Substitutions in a minibinder against a Spirosomataceae DUF1493 family protein

Target sequence: MNEKMNNKELQEQVFLFLNEIASVEIDNLNVHKNLEIDLGITGDDASDLIAAFAERFKVDISKFKFHEYFHSEPSLLSFSNDSFGKKEFTIRDLVEAAETHVLE

Starting binder sequence: SKEEALEIVRMLKEIFQYIMMMLNREERYLRKKKKMGELVKEKLEIVKEYAKYFSIMLNILDEIEKRLEQ

All structures and binding effects described here are computed, and none is measured.

1. Changing R to I at binder position 28 makes predicted binding far weaker. R28, in the first helix, hydrogen-bonds to the backbone of target A22, L39 and G40, packs against A22, V24 and I41, and forms a salt bridge with D45. Isoleucine is short and nonpolar, and the mutant has no reliable placement on the target, suggesting that this network anchors the complex. The starting sequence remains the working design.

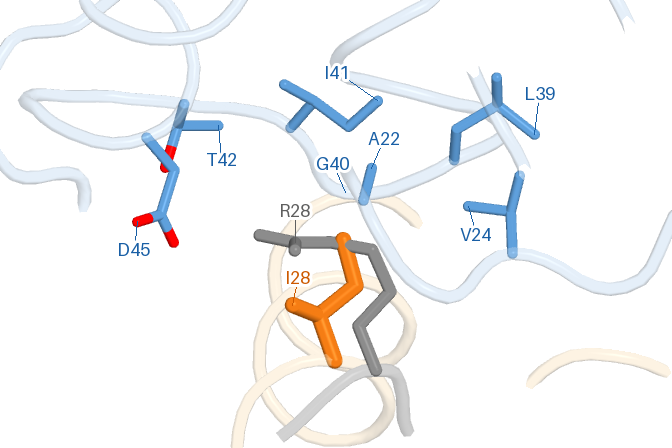
R to I at position 28 near target A22, L39, G40 and D45, with the old side chain gray, the new one orange and target residues blue. These views use one predicted model apiece and draw its polar contacts as dashes; a bond that most other predictions lack is treated as absent in the text.

2. The mutant combining Q to R at position 17, N to F at position 24 and R to I at position 28 is expected to be a far weaker binder. Q17 rests on target I37, while N24 hydrogen-bonds to the backbone of target I37 and D38. No dependable complex is obtained. Because I28 alone is similarly damaging, the other substitutions cannot be judged, and none is kept.

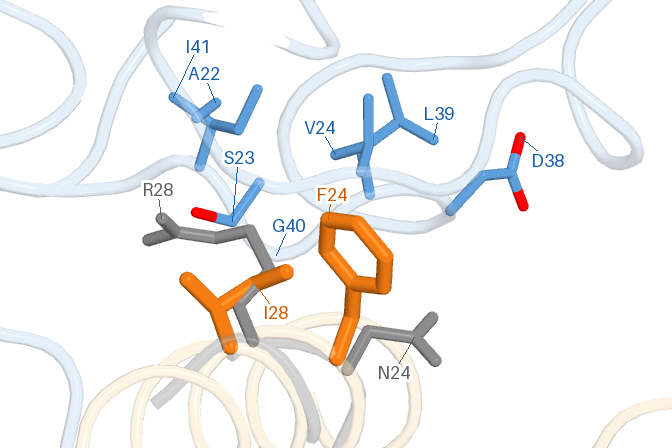
N to F at position 24 and R to I at position 28, overlaid on the earlier pose near target A22, V24, D38 and L39.

3. With Q to M at position 17, Y to I at position 18 and M to P at position 21, predicted binding is about the same. M17 only grazes target I37. Y18 lies against target H71, P74, S75, F79 and S83, whereas I18 reaches only L76 and F79. P21 trades methionine's contacts with target E36, T42, H71 and P74 for I37. Binder R25 loses a hydrogen bond to target P74, and binder K48 gains a salt bridge with target E25. These contacts do not readily explain the tolerance, especially as proline usually strains a helix. The working design stands.

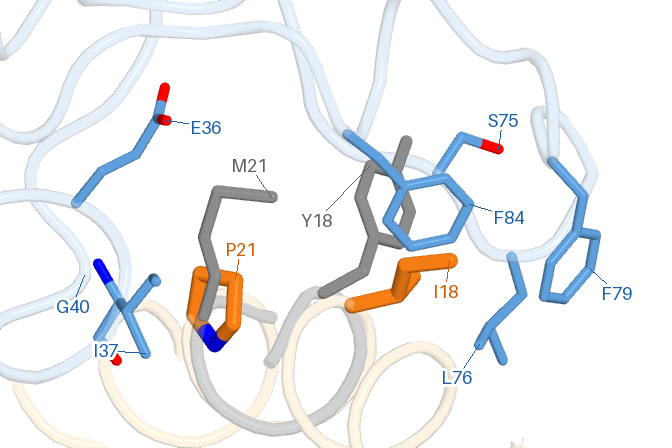
Y to I at position 18 and M to P at position 21, near target E36, I37, S75, L76 and F79.

4. Substituting M to L at position 22 gives stronger predicted binding. Methionine packs against target S75 and L76, and leucine adds P74. Its branched, less flexible side chain may fit this largely nonpolar patch more closely. This mutant becomes the working design.

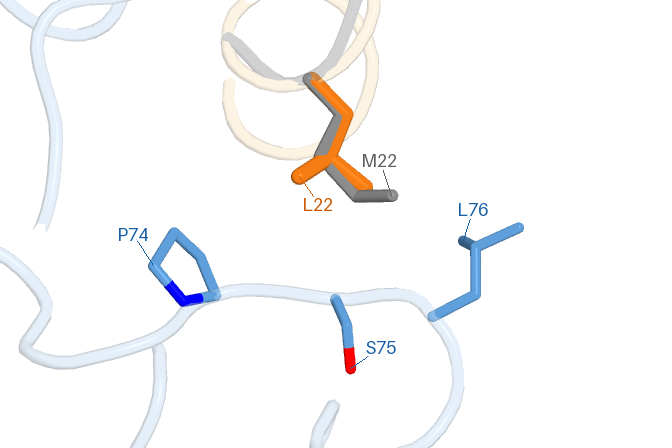
M to L at position 22, beside target P74, S75 and L76.

5. After E to A at position 7, predicted binding is essentially unchanged. Neither side chain makes steady contact with the target, consistent with a position outside the interface. E7 is retained.

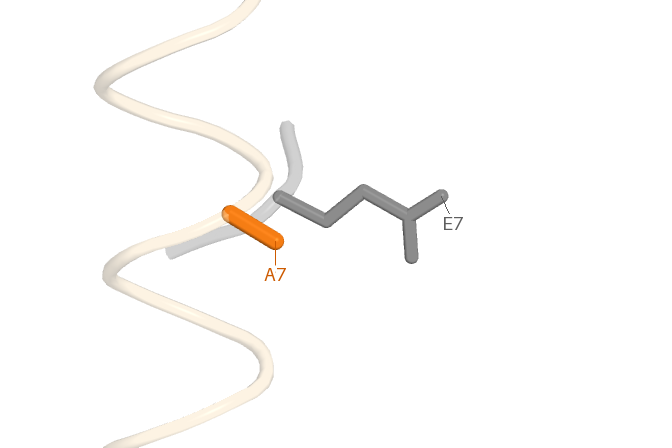
E to A at position 7, with no target residue close enough to draw.

6. The mutant with E to R at position 14 is expected to bind about as well as the working design. Glutamate packs against target F84, whereas arginine touches S80 and S83 and hydrogen-bonds to the S80 backbone. Binder I15, Q17 and Y18 find new contacts on target L76 or F79, but Y18 loses target H71 and its hydrogen bond to S75. Gains and losses may cancel, and E14 stays.

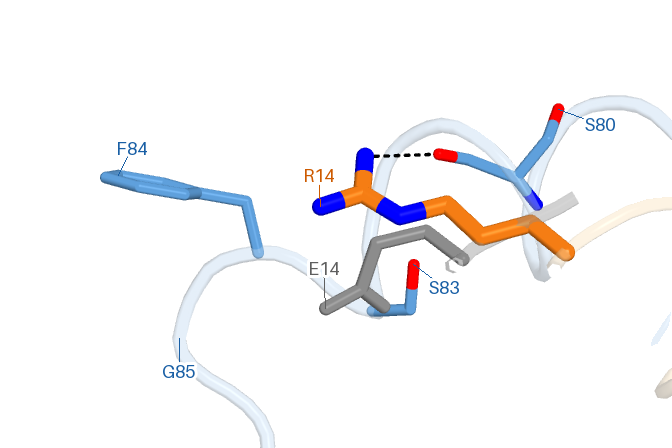
E to R at position 14, near target S80, S83 and F84.

7. For M to K at position 20, predicted binding is stronger. Methionine scarcely reaches target I37. Lysine lays its aliphatic stem against I37 and forms a salt bridge with target D38, plausibly suiting a site where nonpolar and acidic groups adjoin. K20 joins L22 in the working design.

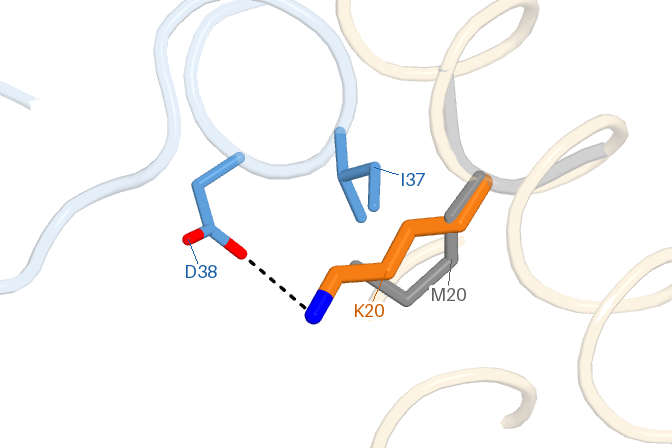
M to K at position 20, beside target I37 and D38.

8. N to S at position 24 yields what is expected to be a weaker binder. Serine still hydrogen-bonds to the backbone of target I37 and D38, but packs against L39 instead of D38. Binder Y18 also loses its hydrogen bond to target S75, amid other gains and losses. Asparagine's longer amide may hold the helix in a better position, although the contacts leave the cause uncertain. N24 is kept.

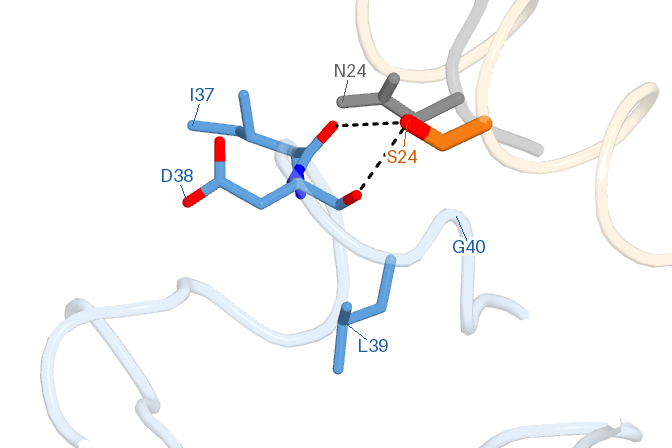
N to S at position 24, near target I37, D38 and L39.

9. Predicted binding is weaker with R to K at position 25. Arginine hydrogen-bonds to target T42 and the P74 backbone, while lysine keeps only the packing against G40. Binder R28 and Y29 also lose hydrogen bonds, to target L39 and D45 respectively. Positive charge alone appears insufficient, probably because the guanidinium group can bridge several acceptors. The substitution is dropped.

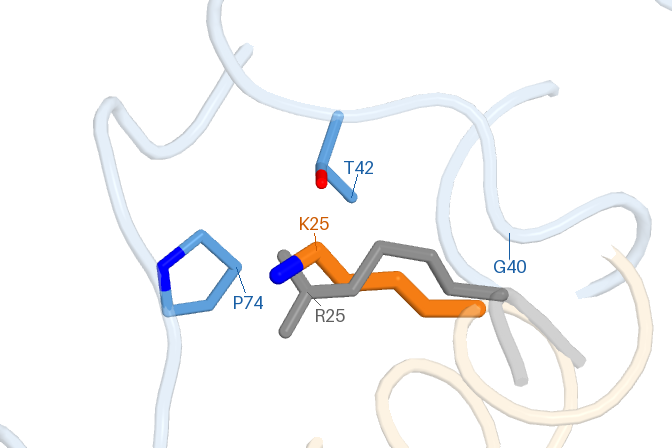
R to K at position 25, near target G40, T42 and P74.

10. Q to K at position 17 leaves predicted binding about level. Both side chains pack against target I37, and the added charge finds no steady partner. The working design keeps Q17.

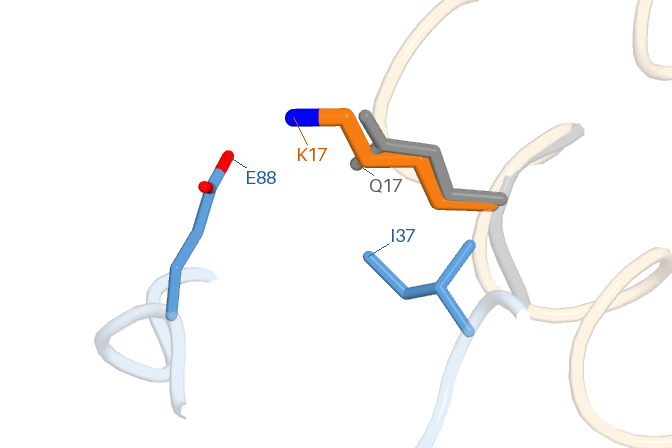
Q to K at position 17, with target I37 and E88.

11. The mutant carrying K to I at position 20 is expected to be a weaker binder. Isoleucine preserves the packing against target I37 but loses the salt bridge with D38. As with methionine, a side chain that does not engage D38 seems to serve less well. K20 remains.

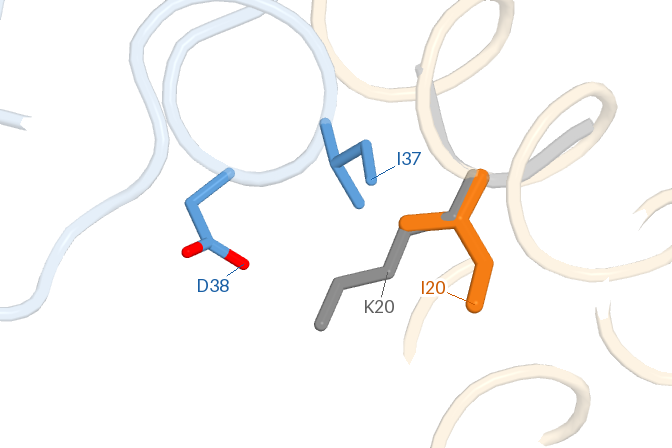
K to I at position 20, beside target I37 and D38.

12. With N to D at position 24, predicted binding is far weaker. Aspartate resembles asparagine in shape, yet the mutant cannot be placed on the target with confidence. It likely fails to donate hydrogen bonds to the backbone of target I37 and D38, and brings negative charge close to acidic D38. The working design is unchanged.

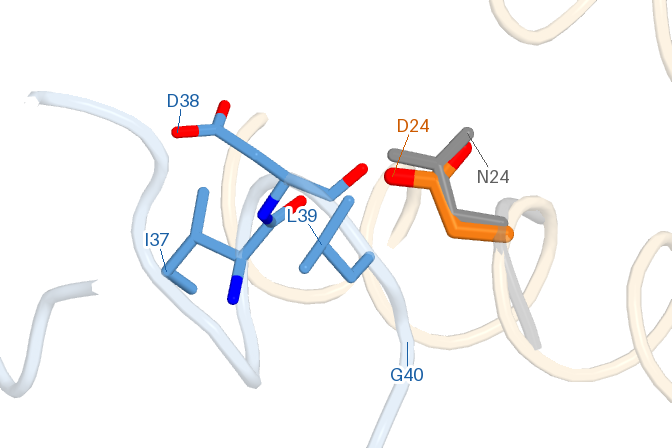
N to D at position 24, near target I37, D38, L39 and G40.

13. Changing L to Y at position 22 weakens predicted binding. Leucine sits against target P74, S75 and L76, which tyrosine only brushes, and binder R25 loses its hydrogen bond to P74. The large ring may fit poorly where a compact aliphatic group fits well. L22 is retained.

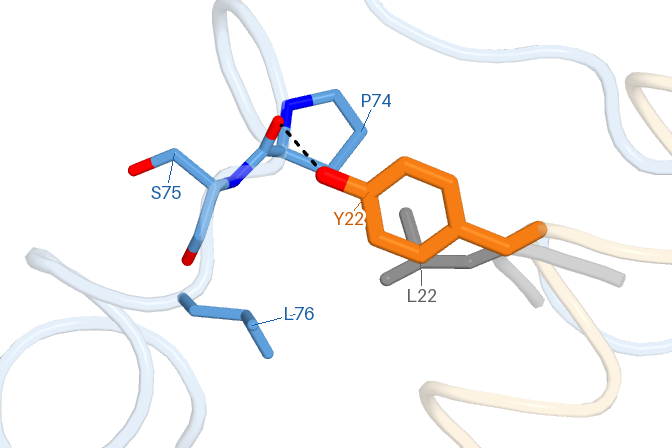
L to Y at position 22, beside target P74, S75 and L76.

14. K to Y at position 35 produces a mutant expected to be a weaker binder. Lysine makes marginal contact with target S23, tyrosine has no steady partner, and binder E14 gains a hydrogen bond to the target G85 backbone. These small differences do not explain the result. K35 stays.

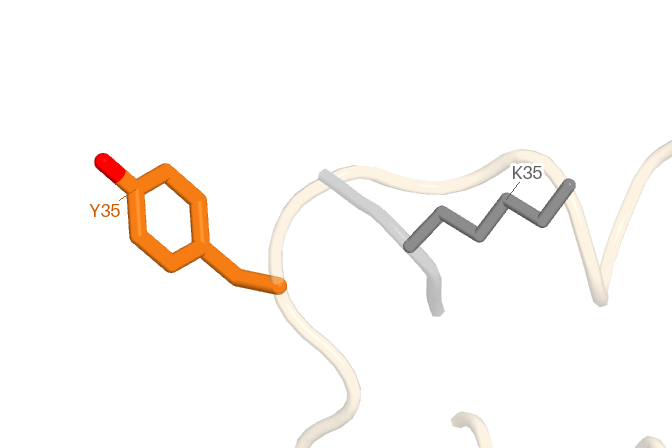
K to Y at position 35, with the old binder overlaid on the new pose and no target residue close enough to draw.

15. Together, Q to K at position 17, K to Y at position 20 and R to N at position 31 give stronger predicted binding. K17 touches target F79 as well as I37. Y20 gives up the salt bridge but packs against both target I37 and D38. N31 exchanges a salt bridge with target E25 for packing and a backbone hydrogen bond at S23. Binder Y18, M21 and N24 gain contacts with target L76, I37 and L39 respectively, while contacts with F84 and H71 disappear. K17 alone makes little difference in mutant 10, but no single substitution can be credited. All three enter the working design.

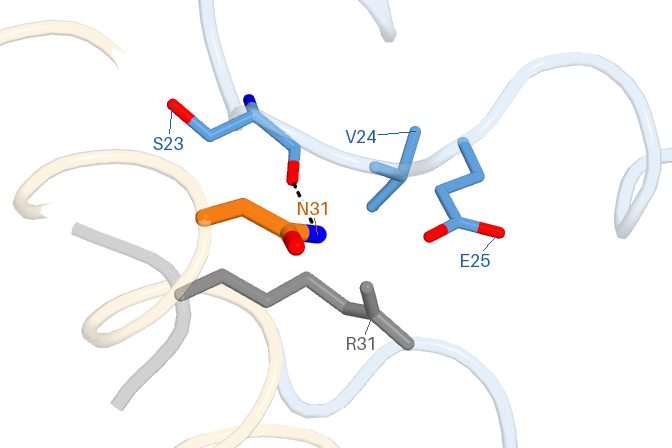
R to N at position 31, near target S23, V24 and E25.

16. The combination of Y to K at position 20, N to L at position 31 and L to E at position 39 is expected to be a weaker binder. K20 restores the salt bridge with target D38. L31 packs against target E25 but lacks the hydrogen bond to S23, and binder position 39, in a loop, has no steady target contact either way. Binder Y18 and M21 lose their contacts with target L76 and I37, although others form nearby. The loss may stem from position 20 or 31, but the substitutions are not separated, and none is kept.

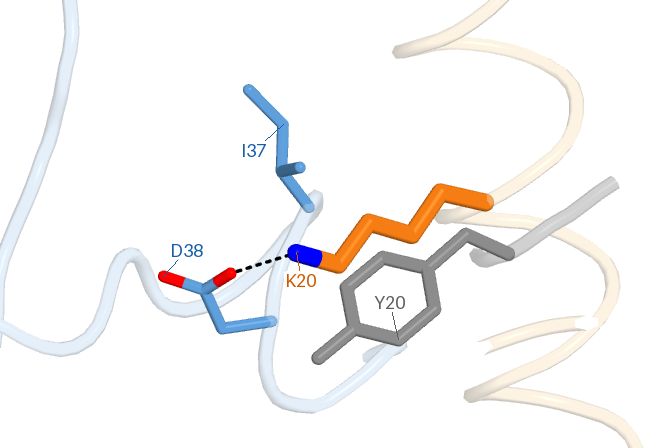
Y to K at position 20, beside target I37 and D38.

The best design overall is mutant 15, which differs from the start by K17, Y20, L22 and N31. Its interface is modelled with confidence, and its predicted binding is far stronger than that of the starting design.

Final binder sequence: SKEEALEIVRMLKEIFKYIYMLLNREERYLNKKKKMGELVKEKLEIVKEYAKYFSIMLNILDEIEKRLEQ

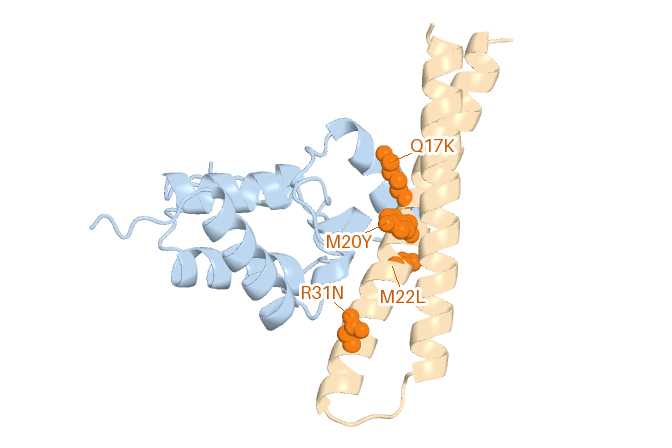
The whole final complex, with the target pale blue, the binder pale orange and side chains that differ from the start as orange spheres.

The predictions favor a binder helix that offers hydrogen-bond donors to the target's backbone around I37 to G40. Its central residues are R28, which also pairs with target D45, N24, a neutral amide at target I37 and D38, and R25, which reaches target T42. Binder Y18 and M21 pack around target P74 and F79, although one mutant tolerates replacing both. Position 20 favors a side chain that engages both target I37 and D38, as lysine and tyrosine do. Leucine is the preferred residue tested at position 22, though it is not among the final model's steady contacts. N31 supplies a hydrogen bond to target S23, with its separate contribution unresolved, while positions 7, 14 and 17 accept the single substitutions tried. The predictions argue against isoleucine at 28, aspartate or serine at 24, lysine at 25, methionine or isoleucine at 20, and tyrosine at 22 or 35.